Student: The target is an EthD domain-containing protein, or possibly one domain of it: MIKFAYMINRIDGISYDEFVDYHRQRHAPLFTSIPEARQYVRKYAVSHPVPAPGYPVPAFDGMTEIWFDSWEDINNFFSSANYKELVQPDERTFVDHDSVAVMVTEEKVIIS

The starting binder is an antibody Fv: VH: QVQLVQSGAEVKKPGASVKVSCKASGYNILFLMISWVRQAPGQGLEWMGVIYVMGDTKYAQKLQGRVTMTTDTSTSTAYMELRSLRSDDTAVYYCARLENYYFDVWGQGTTVTVSS VL: DIQMTQSPSSLSASVGDRVTITCRASEDVSNKFSWYQQKPGKAPKLLIYAVSNLHTGVPSRFSGSGSGTDFTLTISSLQPEDFATYYCQQNRRLTTFGQGTKLEIK

Modelled complex:
């Protein structure tokens, strides 16, 4: 199992709180509603910075983590019709694509 | 280290199409967002568009309808196809990695000559 | 589109000279502004990102400054390898480059 990690910033013209609300209340339900999410996605989580006094200002406004069985499943999901027609256009409404960062990782749980 | 290696020079006639490749070497774990930039002889740099990791694209308005940018993640290769070529499309075509608003890695360039 | 205008379009200078190249954006580009160097027959190279940060390996004689719409590249003491064409670039809205400034040996 591999994880697609997607670090994002909001578009100009919306507040952090508006971004978090849209991500959690609008985009995430849309993401999970398409048939291809049931077919390929094993786990899906969205994360947003919380206040951390004494630490650097976060470089990103949010993180999306999506678990898949394989690289092939990542490609099939993101090339699928419903992702491209429904999910990807919705991303443009709140995500600044020019500043995104991406990793694909193997996760090892060290403390249980 | 990311390196971008482009396909070789091409000579085309007006009305034809060209497809330039840009391969990321090393099979590394970096996901690339690739922009294409061209430079006509003796001229400055002209941005053509960008393809993001998940396949979304933005194109320069003057090229809308004539350009298609794609990737093949299995080969770590990006492609730029320019259709309906004209003599003023003669240029060196560069691919470059988009990293947080700037282009930190560039391909070596591909010369495309459009002549009758 | 955001237009980027460089000044001068070309200049001649001698080794050891201080050189200043300016770039003006038609709209505020915040800190989404970079400088590139290009030598004949070669791809551009990133010099300065986010207005004033030197890219890895760039000599300290290069510096960038400015904000909003007005930006400056300074070379404090020209070296023989600095004779090239310089481009500014914004990425606040899409991407546009300046027209270039050709720096020639006098």
């Amino acid at each position: 199992m591999i994880k697609f990690a997607y670090m994002i910033n909001r578009i100009d013209g919306i507040s952090y709180d508006e971004f978090v609300d849209y991500h959690r209340q609008r985009h995430a339900p849309l993401f999970t509603s398409i048939p291809e999410a049931r077919q390929y996605v094993r786990k899906y989580a969205v994360s947003h910075p919380v206040p951390a006094p004494g630490y650097p200002v976060p470089a990103f406004d949010g993180m999306t983590e999506i678990w898949f069985d394989s690289w092939e499943d990542i490609n099939n999901f993101f090339s699928s019709a419903n992702y491209k027609e429904l999910v990807q256009p919705d991303e443009r409404t709140f995500v600044d694509h020019d500043s995104v960062a991406v990793m694909v990782t193997e996760e090892k749980v060290i403390i249980s | 280290q990311v390196q971008l290696v482009q396909s070789g020079a091409e000579v085309k006639k007006p009305g034809a199409s060209v497809k330039v490749s840009c391969k990321a070497s090393g099979y590394n774990i970096l996901f690339l967002m690739i922009s294409w930039v061209r430079q006509a002889p003796g001229q400055g740099l002209e941005w053509m568009g960008v393809i993001y990791v998940m396949g979304d694209t933005k194109y320069a308005q003057k090229l809308q309808g004539r350009v298609t940018m794609t990737t093949d993640t299995s080969t770590s290769t990006a492609y730029m196809e320019l259709r309906s070529l004209r003599s003023d499309d003669t240029a060196v075509y560069y691919c470059a990695r988009l990293e947080n608003y700037y282009f930190d890695v560039w391909g070596q360039g591909t010369t495309v000559t459009v002549s009758s | 589109d955001i237009q980027m205008t460089q000044s001068p379009s070309s200049l001649s200078a001698s080794v050891g000279d201080r050189v200043t190249i300016t770039c003006r954006a038609s709209e505020d580009v915040s800190n989404k502004f970079s400088w590139y160097q290009q030598k004949p027959g070669k791809a551009p190279k990133l010099l300065i990102y986010a207005v004033s940060n030197l890219h890895t390996g760039v000599p300290s004689r290069f510096s960038g400054s400015g904000s909003g719409t007005d930006f400056t590249l300074t070379i404090s003491s020209l070296q023989p390898e600095d004779f090239a064409t310089y481009y500014c670039q914004q990425n606040r809205r899409l991407t546009t480059f300046g027209q270039g400034t050709k720096l020639e040996i006098k």

Where does it sit?

Tutor: Across target helices (Trp71, Ile74, Asn75, Phe78, Gln88, Arg92), strands (Phe4, Tyr6, Val102 to Val104) and loops (Asp12, Asp96 to Ser99). All structures and outcomes here are computed, with no experiment behind them. HC and LC mark the antibody's heavy and light chains, each numbered sequentially; other residues are the target's.

Student: HC tyrosine 101 to aspartate: keep or toss?

Tutor: Toss; predicted binding worsens sharply. In CDR-H3, the tyrosine hydrogen-bonds to Asp96 and Ser99 and lies against both and Asp98. Aspartate yields no reliable pose, probably because it removes the ring and brings negative charge to an acidic loop.

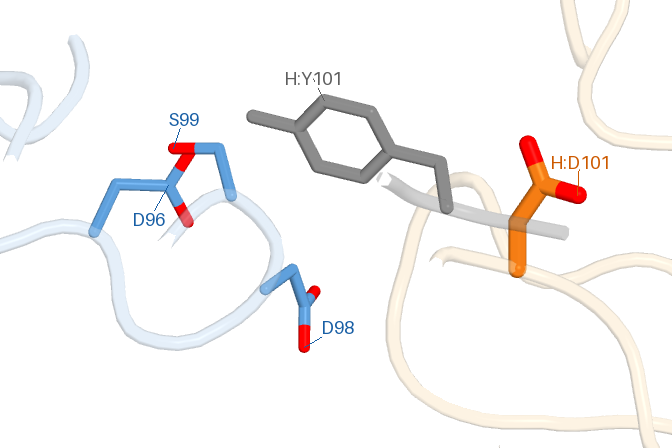
HC tyrosine 101 to aspartate near Asp96, Asp98 and Ser99, with the old side chain gray, the new orange and target residues blue. The close-ups each come from a single predicted structure, whose polar contacts are dashed; the description keeps to bonds found in a majority of the models.

Student: Is HC methionine 54 to tyrosine a gain, a loss or neutral?

Tutor: A predicted loss. This CDR-H2 methionine nestles against Phe4, Tyr6 and Phe78, with a backbone hydrogen bond to Gln88. With tyrosine the complex becomes uncertain; a rigid, hydroxyl-tipped ring may fit that aromatic cluster poorly.

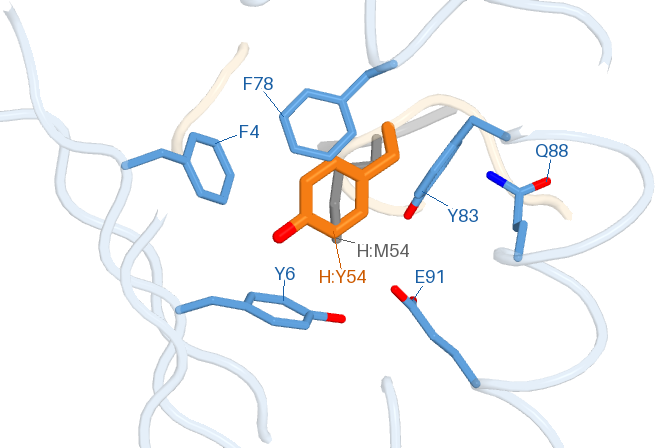
HC methionine 54 to tyrosine near Phe4, Tyr6, Phe78 and Gln88.

Student: Evaluate HC asparagine 100 to serine: better, worse or equivalent?

Tutor: About equivalent, as modelled. Both small polar residues only graze Asp98 and Ser99, so the current lead stands.

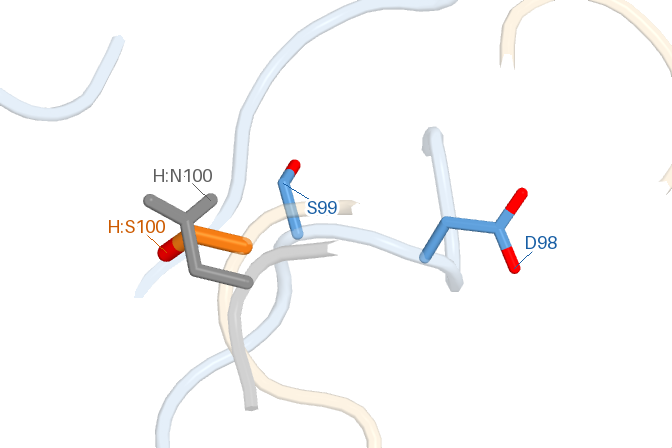
HC asparagine 100 to serine beside Asp98 and Ser99.

Student: With HC phenylalanine 31 to tyrosine, is binding tightened or loosened?

Tutor: Loosened, the prediction suggests. This CDR-H1 ring rests on Trp71, Val102, Met103 and Val104, and tyrosine leaves no dependable pose. Its hydroxyl may be costly to bury on such a greasy surface.

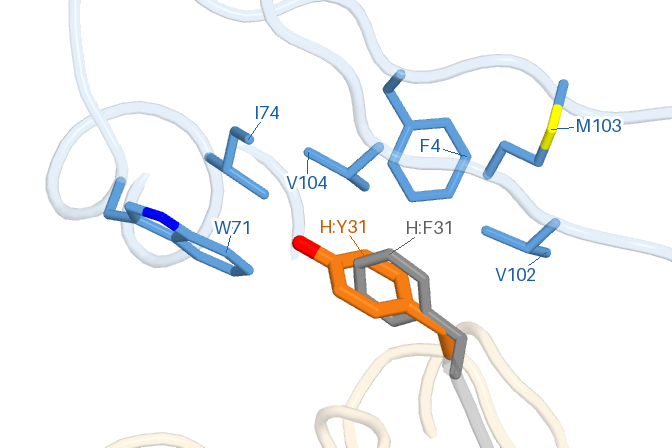
HC phenylalanine 31 to tyrosine near Trp71, Val102, Met103 and Val104.

Student: Keep or toss HC tyrosine 101 to asparagine?

Tutor: Toss; computed binding worsens, though less than with aspartate, and the placement is again uncertain. Removing the charge apparently isn't enough: a short amide probably cannot cover Asp96, Asp98 and Ser99 as the ring does.

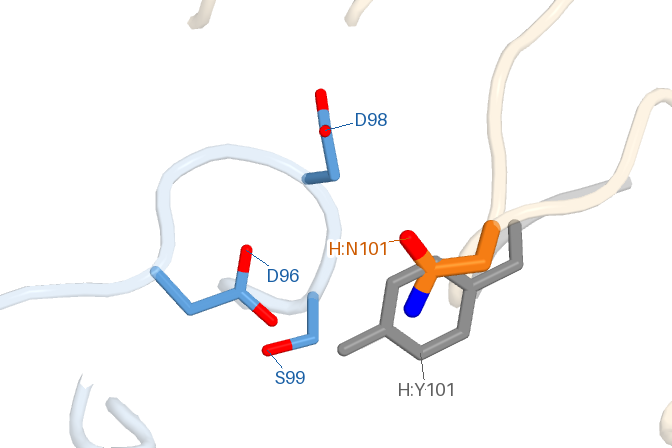
HC tyrosine 101 to asparagine near Asp96, Asp98 and Ser99.

Student: How would you label HC tyrosine 52 to serine?

Tutor: A large predicted loss. This CDR-H2 tyrosine leans on His97 and Asp98 and hydrogen-bonds to Asp98. Serine gives no trustworthy pose; it retains a hydroxyl but presumably lacks the reach and surface.

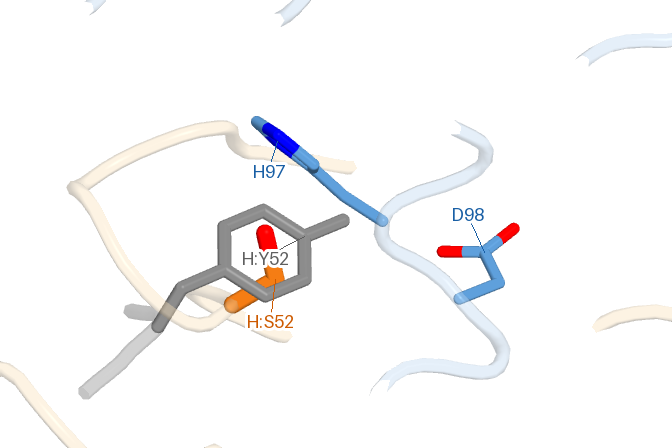
HC tyrosine 52 to serine beside His97 and Asp98.

Student: Does HC aspartate 56 to lysine make a better, worse or equivalent binder?

Tutor: Much worse, by prediction. The aspartate, also in CDR-H2, touches Gln88 and forms a salt bridge with Arg92. Lysine leaves the docking unresolved, plausibly because attraction to the arginine becomes repulsion.

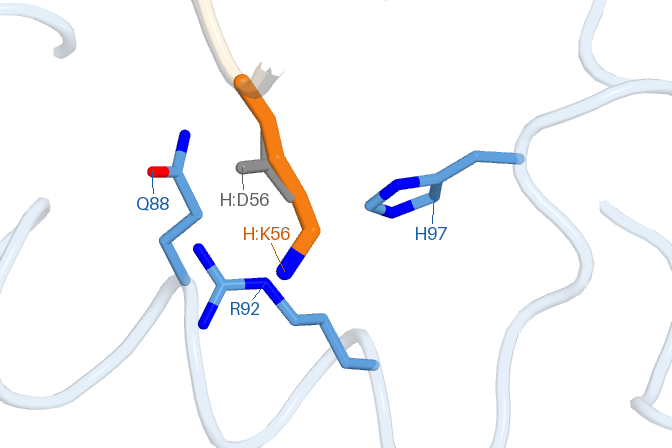
HC aspartate 56 to lysine, laid onto the earlier design's pose, near Gln88, Arg92 and His97.

Student: Does HC tyrosine 52 to valine tighten or loosen binding?

Tutor: It loosens it greatly in the model, with no convincing pose. Valine is hydrophobic, but cannot hydrogen-bond to Asp98 through its side chain and is probably too short to cover His97.

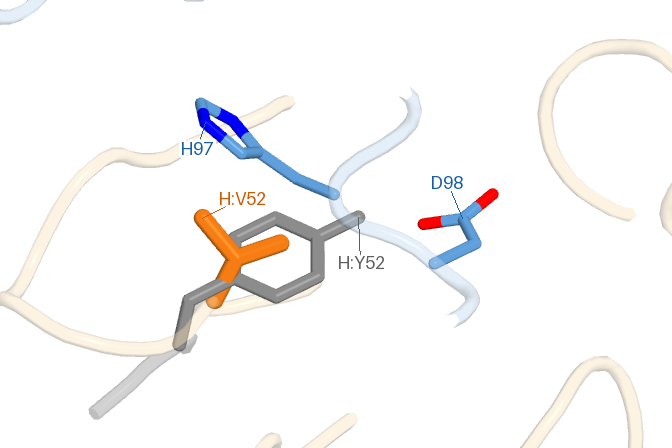
HC tyrosine 52 to valine beside His97 and Asp98.

Student: HC asparagine 100 to glycine: keep or toss?

Tutor: Toss; expected binding falls steeply, and no clear pose emerges. The faint contacts with Asp98 and Ser99 don't explain that. Since serine is tolerated, glycine may make CDR-H3 too flexible.

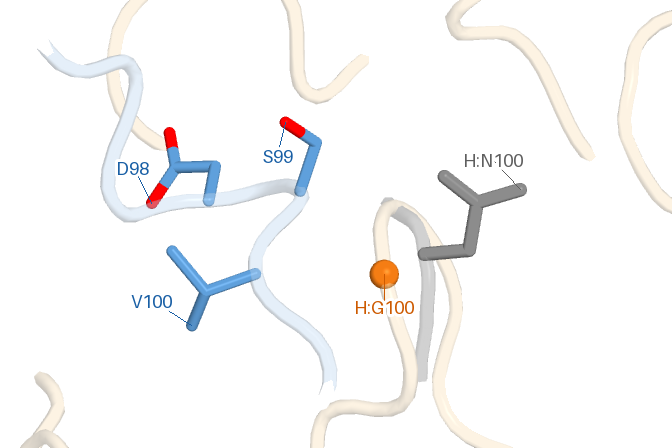
HC asparagine 100 to glycine near Asp98, Ser99 and Val100.

Student: Gain, loss or neutral for HC tyrosine 52 to glycine?

Tutor: A large computed loss. No side chain remains to meet His97 and Asp98, and the antibody cannot be placed reliably, as with serine and valine.

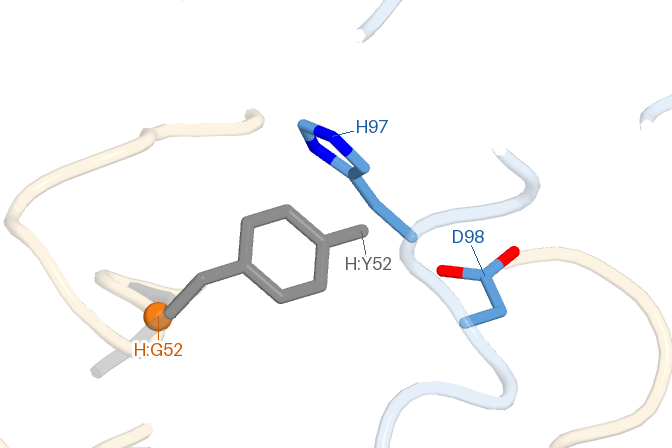
HC tyrosine 52 to glycine beside His97 and Asp98.

Student: How does HC methionine 54 to leucine compare?

Tutor: A better binder, as predicted, and it becomes the current lead. Leucine keeps the packing on Phe4, Tyr6 and Phe78, though the backbone bond to Gln88 drops out here. HC Val53 gains contact with Val100, while framework HC Thr73 loses its hydrogen bond to Asn75. Those trades don't clearly explain the gain; perhaps leucine fills the same space with less flexibility to give up.

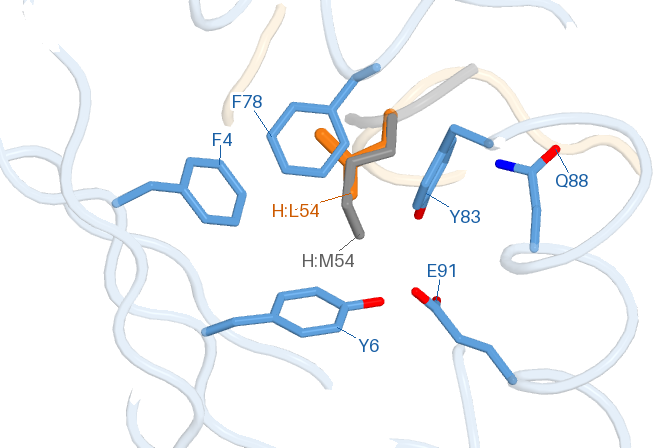
HC methionine 54 to leucine near Phe4, Tyr6, Phe78 and Gln88.

Student: With HC leucine 98 to lysine, tighter or looser?

Tutor: Much tighter, going by the model, so this joins HC Leu54 in the current lead. In CDR-H3, leucine merely rests against the target's Asp98. Lysine keeps that contact and adds a salt bridge, the likely source of the gain. LC Asn91 also gains a hydrogen bond to Asp98, and HC Phe31 reaches Phe4, while HC Met33 leaves Val100 and HC Tyr101 stops packing against Asp96.

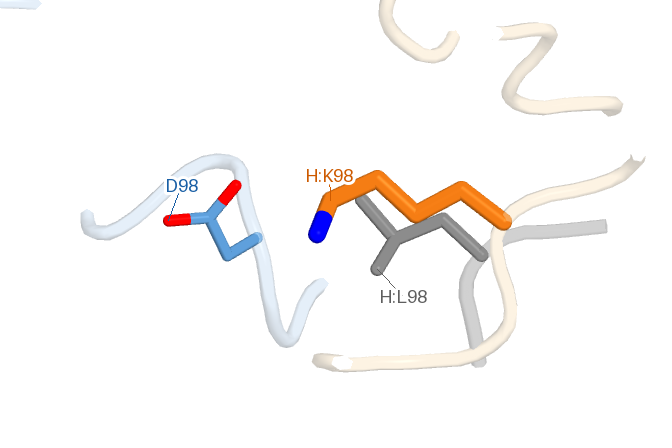
HC leucine 98 to lysine beside the target's Asp98.

Student: Keep or toss HC leucine 30 to phenylalanine?

Tutor: Keep; predicted binding improves, and the current lead takes this edit too. The CDR-H1 leucine only brushes Asn75, whereas phenylalanine settles against Phe4, Trp71 and Ile74, probably burying more hydrophobic surface. Next door, HC Phe31 trades Phe4 for Met103.

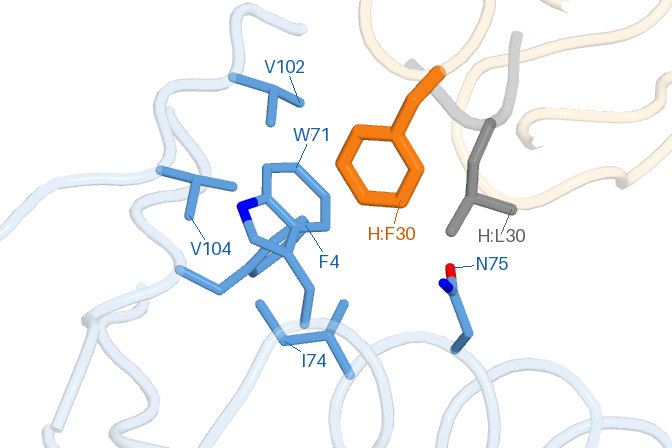
HC leucine 30 to phenylalanine near Phe4, Trp71, Ile74 and Asn75.

Student: What label does HC tyrosine 101 to methionine get?

Tutor: A modelled loss. In the current lead, tyrosine hydrogen-bonds to Asp96 and covers Asp98 and Ser99. Methionine holds no consistent target contact, although HC Asp56 picks up His97. Length without the ring and hydroxyl seems insufficient.

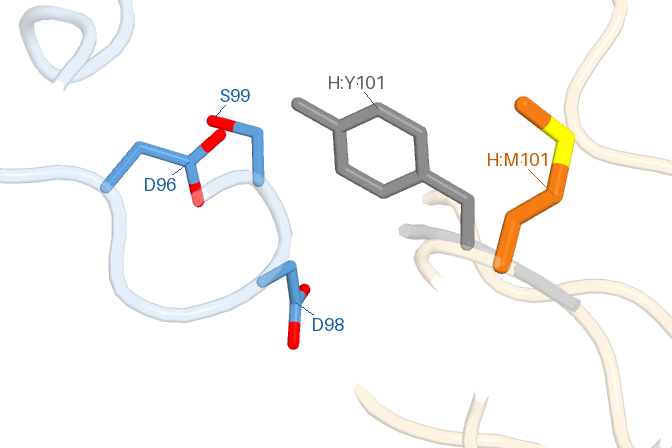
HC tyrosine 101 to methionine near Asp96, Asp98 and Ser99.

Student: Evaluate HC tyrosine 52 to asparagine.

Tutor: A much worse binder, computationally. Asparagine still touches His97 and hydrogen-bonds to Asp98, but no longer packs against Asp98, and the antibody shifts. HC Phe30 exchanges Phe4, Trp71 and Ile74 for Phe78, HC Phe31 reaches Phe4, and HC Tyr27 hydrogen-bonds to the Val104 backbone. The tyrosine ring apparently helps set the whole pose.

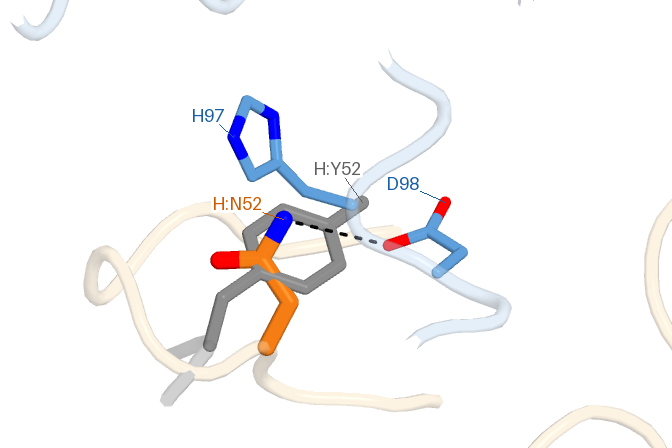
HC tyrosine 52 to asparagine beside His97 and Asp98.

Student: Is binding tightened or loosened by HC phenylalanine 31 to histidine?

Tutor: Loosened, according to the prediction. Histidine keeps Val104 but loses Trp71, Val102 and Met103, while HC Asn100 gains contact with Ser99. As with tyrosine, a more polar ring seems ill suited to this patch.

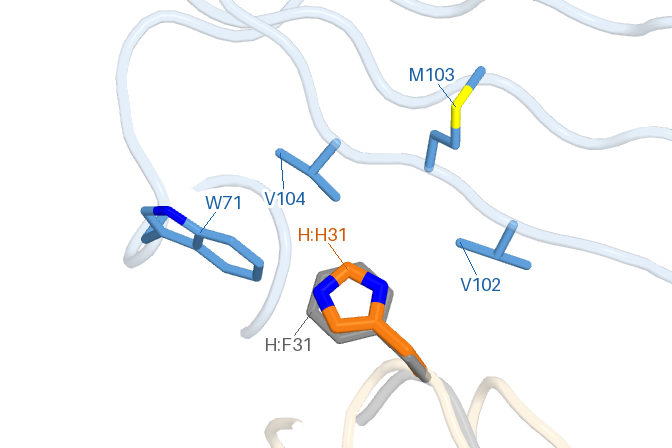
HC phenylalanine 31 to histidine near Trp71, Val102, Met103 and Val104.

Student: HC valine 53 to tryptophan: keep or toss?

Tutor: Toss; predicted binding worsens greatly. The CDR-H2 valine touches Val102, and tryptophan extends to Phe4, Tyr6 and Val100 as well. But HC Leu54 loses Tyr6, HC Phe31 loses Met103 and HC Met33 loses Asp98. The bulky ring probably makes its contacts by crowding out its neighbours.

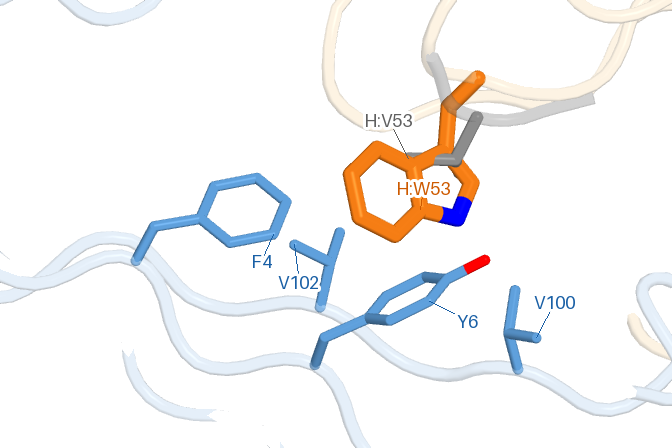
HC valine 53 to tryptophan near Phe4, Tyr6, Val100 and Val102.

Student: Which design is best overall?

Tutor: The one combining HC methionine 54 to leucine, leucine 98 to lysine and leucine 30 to phenylalanine. Its interface is modelled with confidence, and its predicted binding is far better than the start's: VH: QVQLVQSGAEVKKPGASVKVSCKASGYNIFFLMISWVRQAPGQGLEWMGVIYVLGDTKYAQKLQGRVTMTTDTSTSTAYMELRSLRSDDTAVYYCARKENYYFDVWGQGTTVTVSS VL: DIQMTQSPSSLSASVGDRVTITCRASEDVSNKFSWYQQKPGKAPKLLIYAVSNLHTGVPSRFSGSGSGTDFTLTISSLQPEDFATYYCQQNRRLTTFGQGTKLEIK

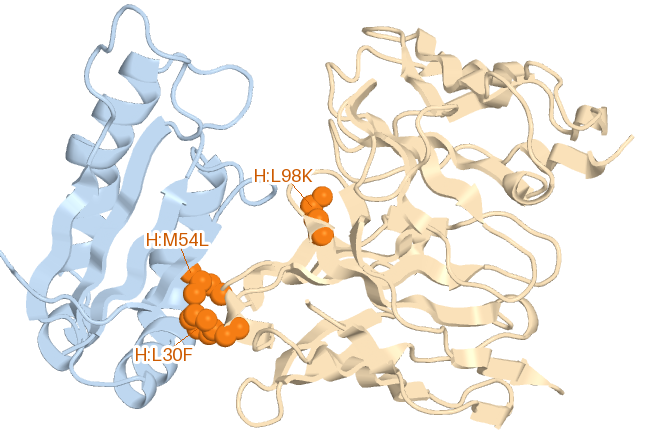
The final complex, with the target pale blue, the binder pale orange and side chains that differ from the start as orange spheres.

Student: So what does this target want from a binder?

Tutor: On its hydrophobic surface, the predictions favor fitted nonpolar side chains: HC Phe30 and Phe31 around Trp71, a small HC Val53 on Val102, and HC Leu54 against Phe4, Tyr6 and Phe78.

Along the acidic loop from Asp96 to Ser99, they favor tyrosines at HC 52 and 101, which combine packing with hydrogen bonding, and HC Lys98 opposite Asp98. HC Asp56 supplies the opposite charge for Arg92. LC Lys32 and LC Arg92 pair with Asp12 in the final model, though no edit tests them.

They disfavor polar rings at HC 31, bulky rings at HC 53 or 54, giving up either tyrosine, and like charges facing each other. HC 100 tolerates asparagine or serine, but glycine there is best avoided.